# A nanobody against a DUF6922 protein from Marivirga

The target is a DUF6922 domain-containing protein from Marivirga, possibly one domain of it, and the binder is a 119-residue nanobody.

Target sequence: MKSLLSKLSKHLFWDVEVEKINPDTHASFIIERVLKKGTLQDFNVLNQIFSSEQTISIVKNLKHLDPKTANFAHIYFDIPKNEMKCYTKNQSQVKHWIY

Starting design: QVQLVESGGGLVQAGGSLRLSCAASGYTVSIIASGWYRQAPGKERELVAGIRSGTNSRYYADSVKGRFTISRDNAKNTVYLQMNSLKPEDTAVYYCAATTSPYDTDFYWGQGTQVTVSS

Computed backbone of the complex, before any changes:
């Protein structure tokens, strides 16, 4: 799966050493980064790296997504809104006020 | 907790230069990567340049390569973006971004500084 990671847009991973990314241990990081900043082509590559079940499980547990990204994930992955933490959890948005 | 403050934006003629600064405070947290994003009206925020602290590896968007230089002053905890040969297409709000943990999907963000390049 490392060769498939190289097909993702380079700007997605500017902040880390790409050669050290492990799809087994960094699945949540990869999936969330592609959701927030990826192109449709990046999503197609993502689906080749991870099973639908694994991706959906991680997406359901994301606590914070902007409304546009959250709605896209709801539609694209066919996940009911009541099963997504970003819709059902009214949590403090501490990271929005980090200065 | 990291606080980021951008400065150095302004109005400049095409072909001109500006230097943006991003000062970080938050003495309990080490920054491992810093970057500059920009957002023009009606467009999505895009990565312009980034620098990793450990390796000093730098990233530049194709649209700015050869014109922009990112650098870091560790003593001042400040990241700079030197913008040369500015074009009207570079007009945007420029945001500083930083992360303190590898593989963290959230960045700390500044409030942004406006850069306007007139023809």
């Amino acid at each position: 799966m490392k060769s498939l990671l190289s097909k993702l847009s380079k700007h997605l991973f500017w902040d880390v050493e790409v050669e050290k990314i492990n799809p087994d241990t960094h699945a949540s990081f990869i999936i969330e980064r592609v959701l927030k900043k990826g192109t449709l082509q990046d999503f197609n590559v993502l689906n080749q790296i991870f099973s639908s079940e694994q991706t959906i499980s991680i997406v359901k547990n994301l606590k914070h997504l902007d409304p546009k990204t959250a709605n896209f994930a709801h539609i694209y992955f066919d996940i009911p809104k009541n099963e997504m933490k970003c819709y059902t959890k009214n949590q403090s948005q501490v990271k929005h006020w980090i200065y | 907790q990291v606080q980021l403050v951008e400065s150095g934006g302004g109005l400049v003629q095409a072909g001109g230069s500006l230097r943006l600064s991003c000062a970080a405070s938050g003495y309990t947290v080490s920054i491992i990567a810093s970057g500059w994003y920009r957002q023009a009206p009606g467009k999505e925020r895009e990565l312009v340049a980034g620098i990793r602290s450990g390796t000093n590896s730098r990233y530049y968007a194709d649209s700015v390569k050869g014109r922009f230089t990112i650098s870091r002053d560790n003593a001042k905890n400040t990241v700079y973006l030197q913008m040369n040969s500015l074009k009207p297409e570079d007009t945007a709000v420029y945001y500083c971004a930083a992360t303190t943990s590898p593989y963290d999907t959230d960045f700390y963000w500044g409030q942004g500084t406006q850069v306007t390049v007139s023809s």

Numbering is sequential along each chain, not by an antibody scheme. Every structure and binding effect here is a computed estimate, and none has been measured.

The starting design sits over the target loop running from Trp14 to Glu17. The binder's Ala33, Leu47, Tyr59 and Phe107 surround the target's Trp14, and its framework Tyr37 hydrogen-bonds to that residue. Arg52 in CDR2 bonds to the loop's backbone, while binder residues 103 to 106 in CDR3 reach the helical surface carrying the target's His26, Phe29, Glu32, Arg33 and Lys36. The binder's Glu44 forms a salt bridge with the target's Lys68.

Each step makes one or more replacements in the incumbent, the best design so far, and is compared with it.

## The Trp14 loop and the Phe29 patch

Step 1 makes A33Y in CDR1, where the binder's alanine rests against the target's Trp14 and Asp15. On a quick computational pass, A33Y seems to hurt binding badly. The variant has no reliable placement on the target. Alanine already reaches the loop, so there is probably no room for a ring.

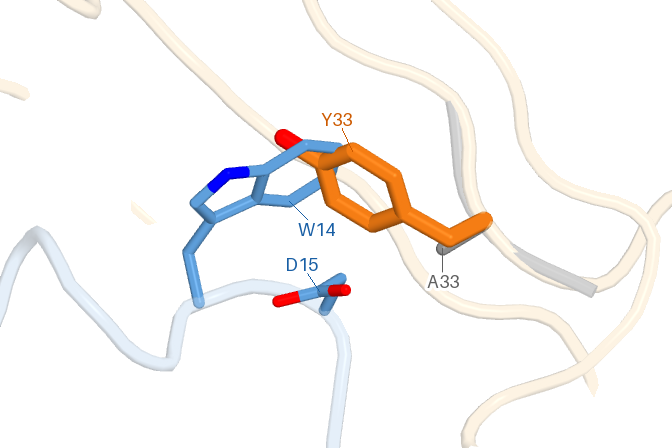
A33Y overlaid on the earlier pose beside Trp14 and Asp15, with the old side chain gray, the new one orange and target residues blue. Throughout, dashed lines are the polar contacts of just the one model drawn; only those that persist from model to model count as bonds in the text.

Step 2 combines Y103E, D104T and Y108E in CDR3. Tyr103 lies against the target's Val16, His26 and Phe29, Asp104 makes a backbone hydrogen bond with the target's Arg33, and Tyr108 has no lasting contact. This variant is predicted to be far less able to bind. No dependable pose emerges. Putting a charge on a largely nonpolar patch is a plausible cause, though the replacements cannot be separated.

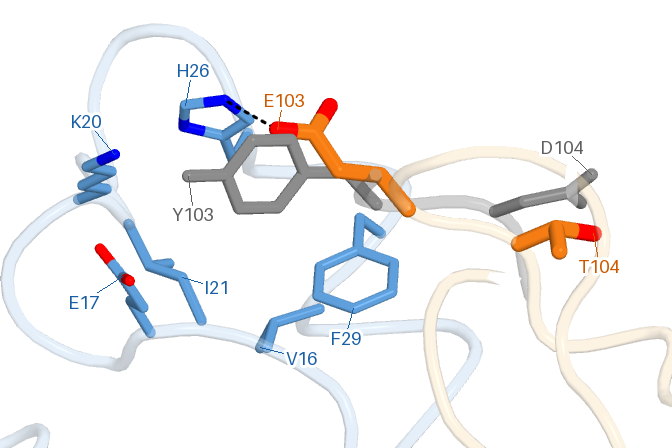
Y103E and D104T with the target's Val16, His26 and Phe29.

Step 3 tries Y103N alone, replacing the ring that meets the target's Val16, His26 and Phe29. Carrying Y103N, the design is predicted to be a much weaker binder than the incumbent. Its position on the target is unresolved. A short polar amide presumably cannot cover the surface that tyrosine does.

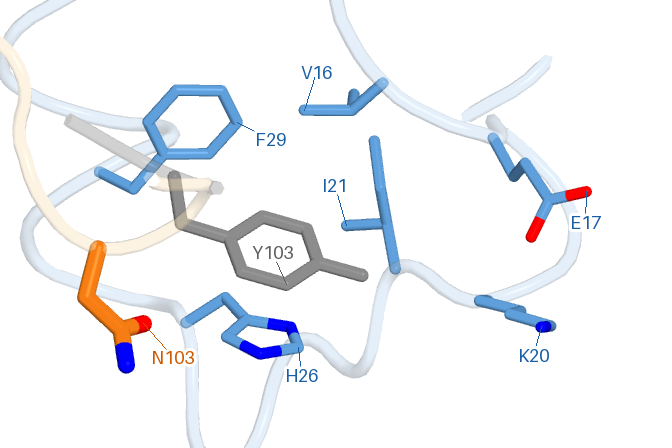
Y103N overlaid on the earlier pose, near the target's Val16, His26 and Phe29.

Step 4 brings together G50F, Y59P and Y108L. In CDR2, Gly50 grazes the target's Trp14 and Tyr59 leans on its His11 and Trp14, while Tyr108 in CDR3 makes no regular contact. As modeled, the set appears to impair binding severely, and it yields no credible pose. Phenylalanine may crowd the tryptophan, or proline may disturb the binder's strand while removing an aromatic contact.

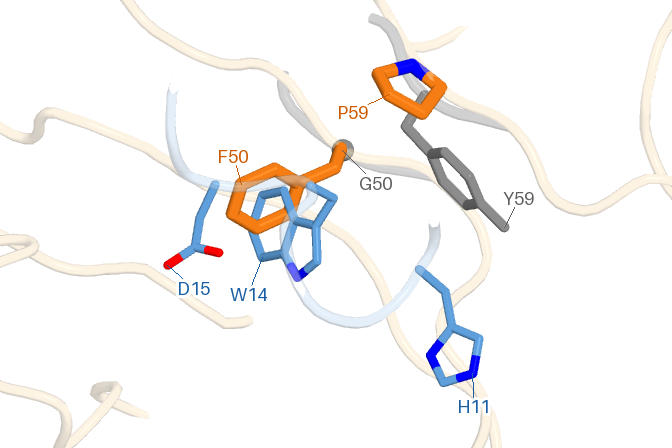
Y59P and G50F overlaid on the earlier pose, near the target's His11, Trp14 and Asp15.

Step 5 makes G50R, T105N and D106S. Gly50 skims the target's Trp14, and Thr105 touches its Phe29 and hydrogen-bonds to its Glu32. Asp106 forms a salt bridge with the target's Lys36 but sits near the like-charged Glu32. With these in the binder, predicted affinity falls steeply. The complex cannot be placed with confidence. A long, charged arginine beside the tryptophan is one suspect, but it is not tested alone.

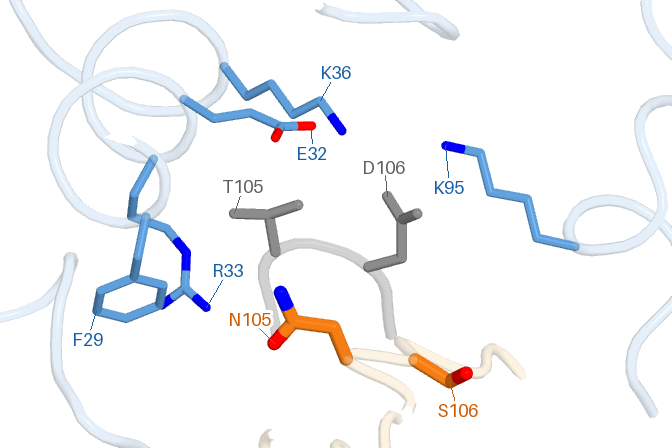
T105N and D106S overlaid on the earlier pose, near the target's Phe29, Glu32, Arg33 and Lys36.

## CDR3 and the surroundings of Trp14

Step 6 is F107Y, adding a hydroxyl to the CDR3 ring that rests on the target's Trp14 and Asp15. In the prediction, F107Y seems to hurt binding. The tyrosine touches and hydrogen-bonds to the target's Trp14 and Arg33, but leaves Asp15. The new bonds may not repay the cost of stripping water from the hydroxyl.

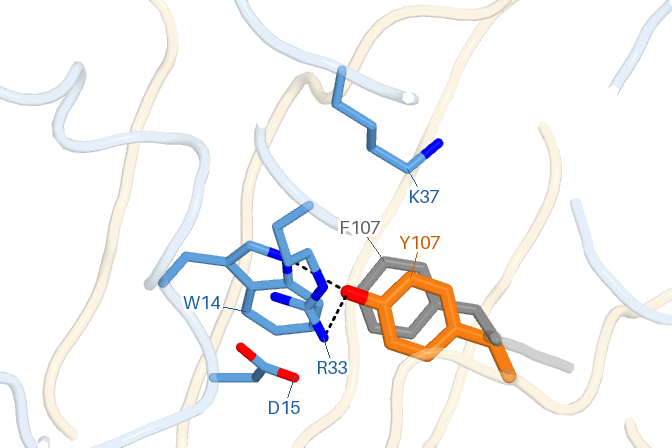
F107Y among the target's Trp14, Asp15, Arg33 and Lys37.

Step 7 combines T99K, T105Y and D106Y in CDR3. Thr99 brushes the target's Asp15, Thr105 meets its Phe29 and Glu32, and Asp106 pairs with its Lys36. The variant is expected to be less able to bind. Lys99 gains a salt bridge to Asp15 but approaches the target's positive Arg33. Both new tyrosines reach the target's Ile98, and Tyr105 still bonds to Glu32. The pose shifts, with Tyr103 bonding to the backbone of the target's Lys20 and Asp104 losing its bond to Arg33. The added contacts apparently do not make up for those displaced.

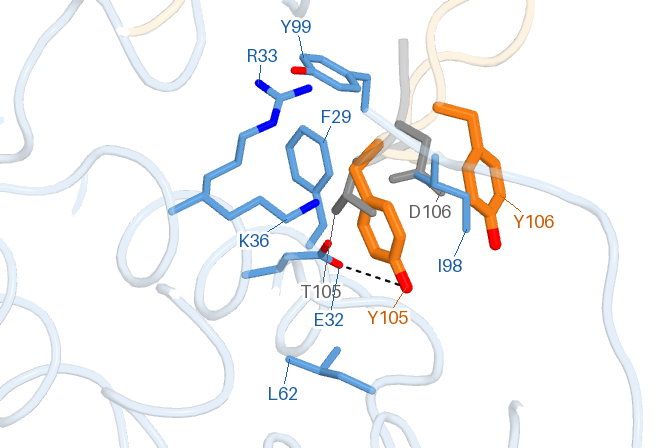
T105Y and D106Y with the target's Phe29, Glu32, Lys36 and Ile98.

Step 8 makes Y103S, at the tyrosine covering the target's Val16, His26 and Phe29. Carrying Y103S, the design is computed to be a far weaker binder than the incumbent, with no trustworthy pose. Serine offers a hydroxyl without the ring, which suggests that a hydroxyl alone is not enough here.

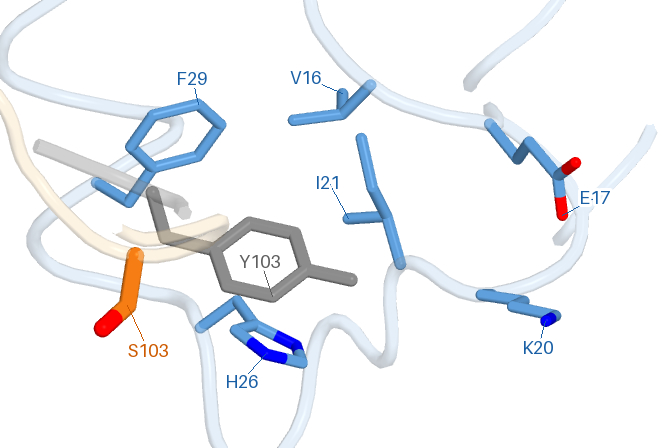
Y103S near the target's Val16, His26 and Phe29.

Step 9 introduces S34R and G35Y in CDR1 with G50L in CDR2. All three original residues make only glancing contact with the target's Trp14. The modeled combination appears to impair binding greatly, and no convincing complex forms. These small residues may be what leaves space for the tryptophan. Every variant that enlarges Gly50 fares badly, although each carries other replacements.

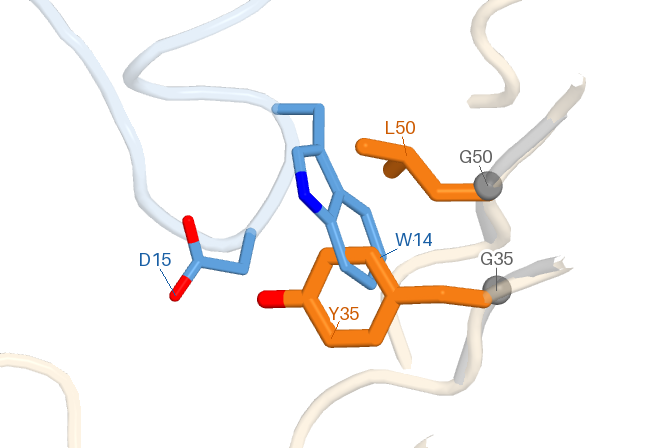
G35Y and G50L overlaid on the earlier pose, beside the target's Trp14 and Asp15.

Step 10 makes S34A, T105S and F107N. Ser34 grazes the target's Trp14, Thr105 meets its Phe29 and Glu32, and Phe107 lies on its Trp14 and Asp15. When these go into the binder, predicted affinity falls. Ala34 behaves much like the serine, Ser105 bonds to the backbone of Phe29, and the binder's Tyr37 gains a bond to the target's Lys37. Asn107 only brushes that lysine and abandons the tryptophan, which may be the main cost.

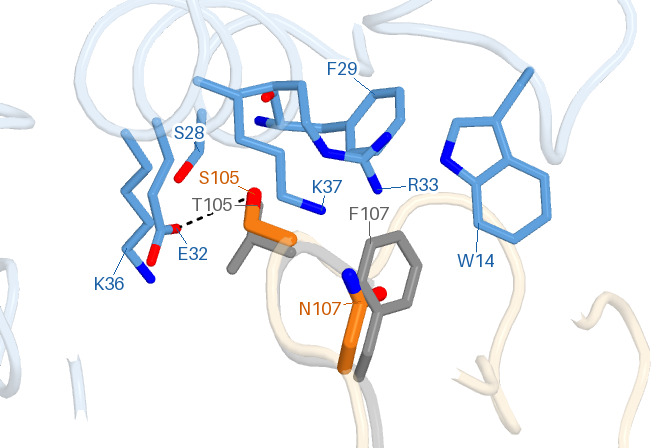
T105S and F107N with the target's Trp14, Phe29, Glu32 and Lys37.

## The Phe29–Arg33 helix and the neighboring loop

Step 11 tries T105N alone. The threonine sits against the target's Phe29 and Glu32 and hydrogen-bonds to the glutamate. By the computed comparison, T105N seems to help binding, and this design becomes the incumbent. Asn105 stays against both residues but now bonds to the backbone of Phe29 and to the target's Arg33. An amide can both donate and accept hydrogen bonds, which probably suits this site well enough to offset losing the salt bridge between the binder's Asp106 and the target's Lys36. The trouble in step 5 therefore likely involved G50R, D106S or the combination.

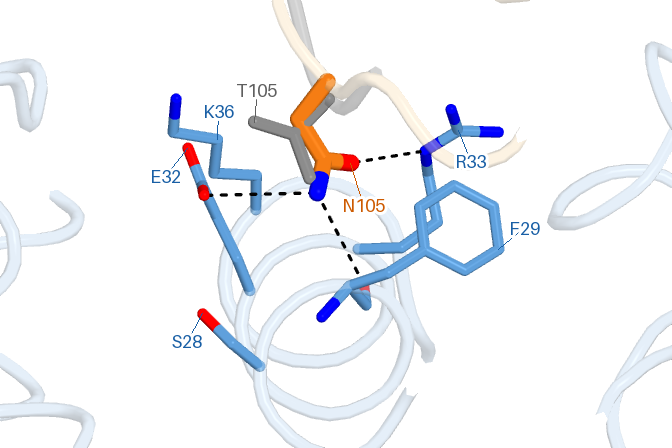
T105N beside the target's Phe29, Glu32, Arg33 and Lys36.

Step 12 combines Y59F, Y103M and D104Y. In the incumbent, Tyr59 touches the target's Lys10, His11 and Trp14, Tyr103 covers its Val16, Ile21, His26 and Phe29, and Asp104 bonds through its backbone to Arg33. The variant is predicted to be less able to bind. All those contacts survive, and Met103 also reaches the target's Lys20, so the contacts do not explain the result. Flexible methionine may fit less snugly than a flat ring.

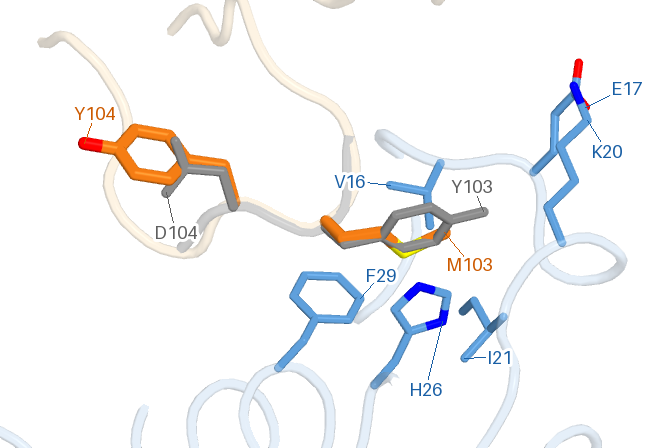
Y103M and D104Y with the target's Val16, Lys20, Ile21, His26 and Phe29.

Step 13 makes R52I, Y59H and P102M. Arg52 lies along the target's Asp15 and Val16 and bonds to the valine's backbone, Tyr59 meets its Lys10, His11 and Trp14, and Pro102 skims its Val16. With these, the design is expected to be a weaker binder than the incumbent. Ile52 keeps the packing but cannot make the bond, His59 loses His11, and Met102 finds no stable partner. Any of these losses could outweigh the closer contact that the binder's Tyr37 gains with Trp14.

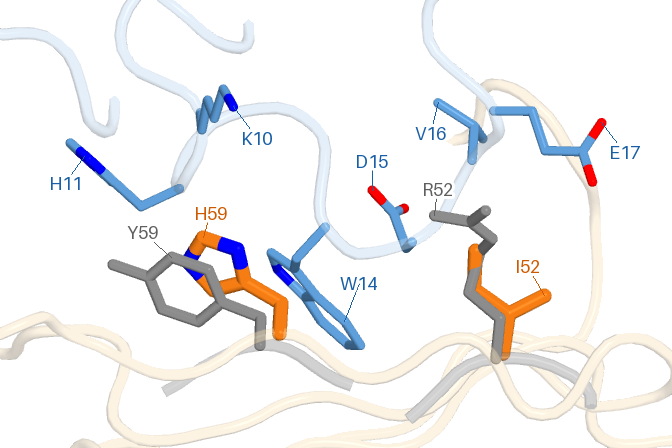
R52I and Y59H along the target's Lys10, His11, Trp14, Asp15 and Val16.

Step 14 repeats F107Y, now alongside Asn105, where the phenylalanine still rests on the target's Trp14 and Asp15. The modeled replacement appears to impair binding. Tyr107 stays against Trp14 and hydrogen-bonds to it, to Asp15 and to the target's Arg33. As in step 6, extra hydrogen bonds bring no predicted gain, suggesting that the site prefers a nonpolar ring.

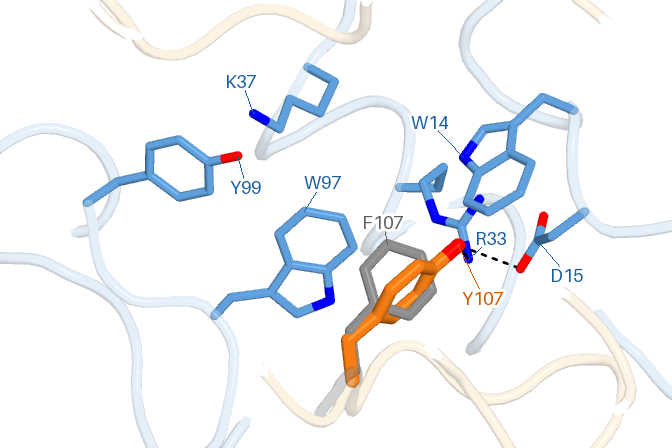
F107Y with the target's Trp14, Asp15 and Arg33.

Step 15 makes F107L, at the same contact with the target's Trp14 and Asp15. With leucine in place, computed affinity falls. Leu107 keeps Trp14 but no longer reaches Asp15. Being hydrophobic is apparently insufficient, and the breadth of an aromatic ring probably matters too.

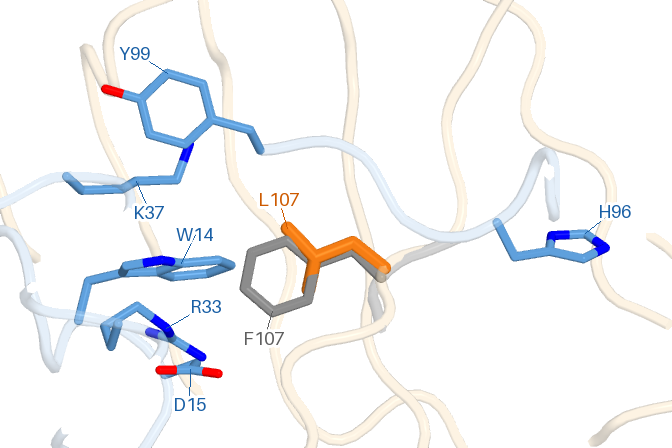
F107L near the target's Trp14, Asp15 and Arg33.

Step 16 is N105Q, lengthening the amide that touches the target's Phe29 and Glu32 and bonds to the Phe29 backbone and Arg33. In the model, N105Q seems to hurt binding. Glutamine makes the same contacts, and the binder's Asp106 is no longer close to Glu32, so the contacts offer no explanation. Holding a longer, more flexible side chain still may cost more.

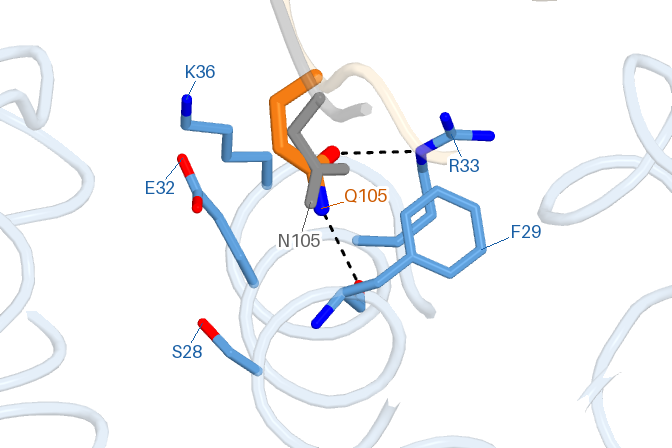
N105Q beside the target's Phe29, Glu32 and Arg33.

## CDR1 and CDR3 across the Trp14 loop

Step 17 combines S34L, P102K and Y103E. Ser34 and Pro102 lightly touch the target's Trp14 and Val16 respectively, and Tyr103 spans its Val16, Ile21, His26 and Phe29. The variant is predicted to be much less able to bind. Leu34 still only grazes Trp14, and Lys102 has no consistent contact. Glu103 bonds to His26 and keeps Phe29 but lets go of Val16 and Ile21. That lost nonpolar cover may dominate, even though the binder's Thr99 settles against Asp15 and its Asp106 regains the salt bridge to Lys36.

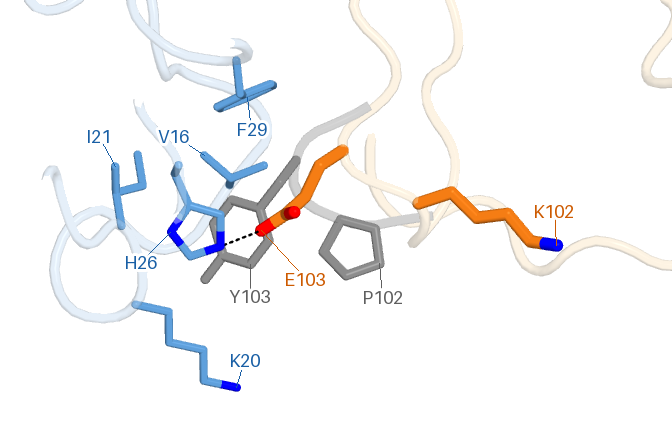
Y103E and P102K with the target's Val16, Ile21, His26 and Phe29.

Step 18 makes I32K, T99P and D104S. Ile32 in CDR1 has no regular target contact, Thr99 brushes the target's Asp15, and Asp104 bonds through its backbone to the target's Arg33. Carrying these, the design is predicted to be a stronger binder than the incumbent, and it takes over. Pro99 now nestles against Trp14 and Asp15, Ser104 keeps the backbone bond, and Lys32 stays clear of the target. Asn105 loses its packing with Phe29, Phe107 loses Asp15, and Asp106 is no longer near the like-charged Glu32. Proline may fill space by the tryptophan and stiffen CDR3, but no replacement here is tested alone.

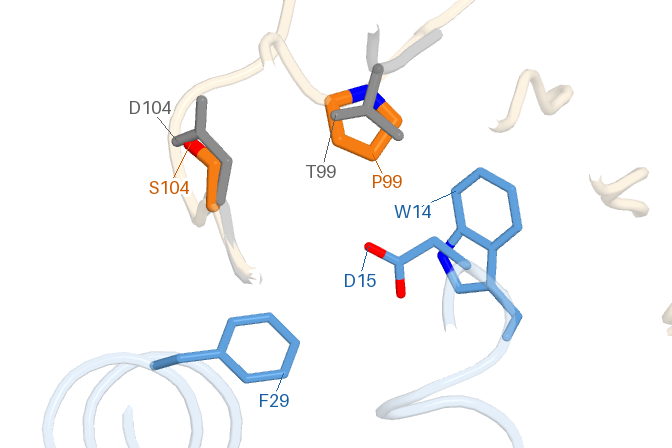
D104S and T99P with the target's Trp14, Asp15 and Phe29.

Step 19 combines Y59T, P99T and Y103K. Tyr59 meets the target's Lys10, His11 and Trp14, Pro99 its Trp14 and Asp15, and Tyr103 its Val16, Ile21, His26 and Phe29. As modeled, the set appears to impair binding sharply. Thr59 keeps only Trp14, Thr99 just brushes Asp15, and Lys103 loses Val16. The binder's Lys65 also comes near the target's like-charged Lys10. Asn105 and Phe107 recover their packing with Phe29 and Asp15, but that probably cannot offset thinner contact at all three replaced positions.

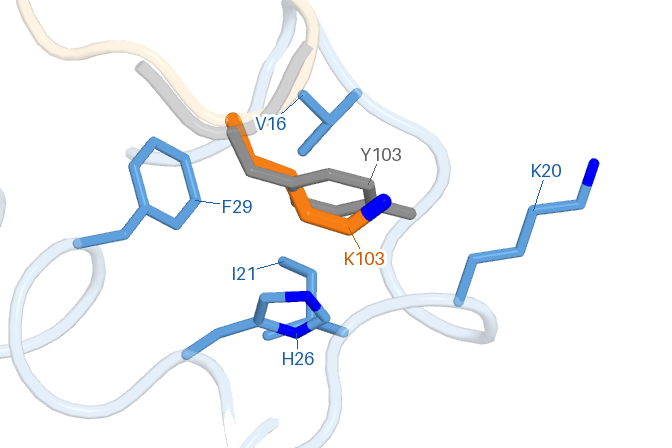
Y103K near the target's Val16, Ile21, His26 and Phe29.

## The whole interface

The best design is the one from step 18, carrying I32K, T99P, D104S and T105N. It is predicted to bind far better than the start, and its interface is modeled with confidence.

Final design: QVQLVESGGGLVQAGGSLRLSCAASGYTVSIKASGWYRQAPGKERELVAGIRSGTNSRYYADSVKGRFTISRDNAKNTVYLQMNSLKPEDTAVYYCAAPTSPYSNDFYWGQGTQVTVSS

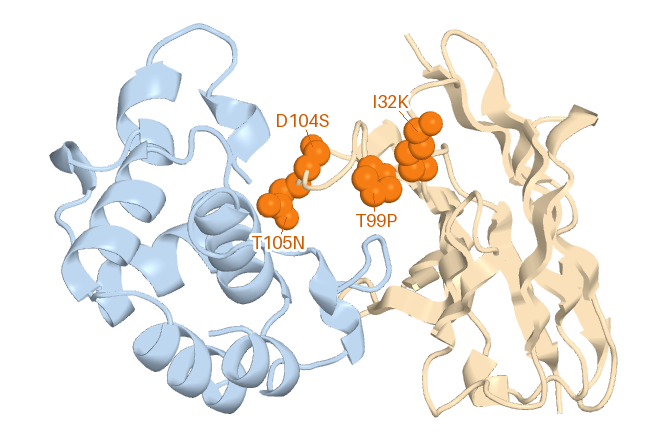
The whole final complex, with the target pale blue, the binder pale orange and side chains that differ from the start as orange spheres.

The predictions favor a close, mostly nonpolar enclosure for the target's Trp14. On the binder, that means a small Ala33, Phe107 in preference to tyrosine or leucine, and probably small residues at 34, 35 and 50. Tyr59, Pro99 and the backbone-binding Arg52 belong to the best arrangement, though they are only changed in combinations. The framework contacts of Tyr37, Glu44 and Leu47 persist but are untested.

On the target's Val16, Ile21, His26 and Phe29, the predictions favor the broad ring of the binder's Tyr103, since every variant replacing it fares worse. Beside the target's Phe29 and Arg33 they favor the short amide of Asn105 over threonine or glutamine. Position 104 bonds through its backbone and need not be acidic, and the salt bridge to the target's Lys36 appears dispensable.

The predictions argue against crowding Trp14, putting small polar or charged side chains at binder position 103, and assuming that an extra hydrogen bond or salt bridge will make up for a poorer fit.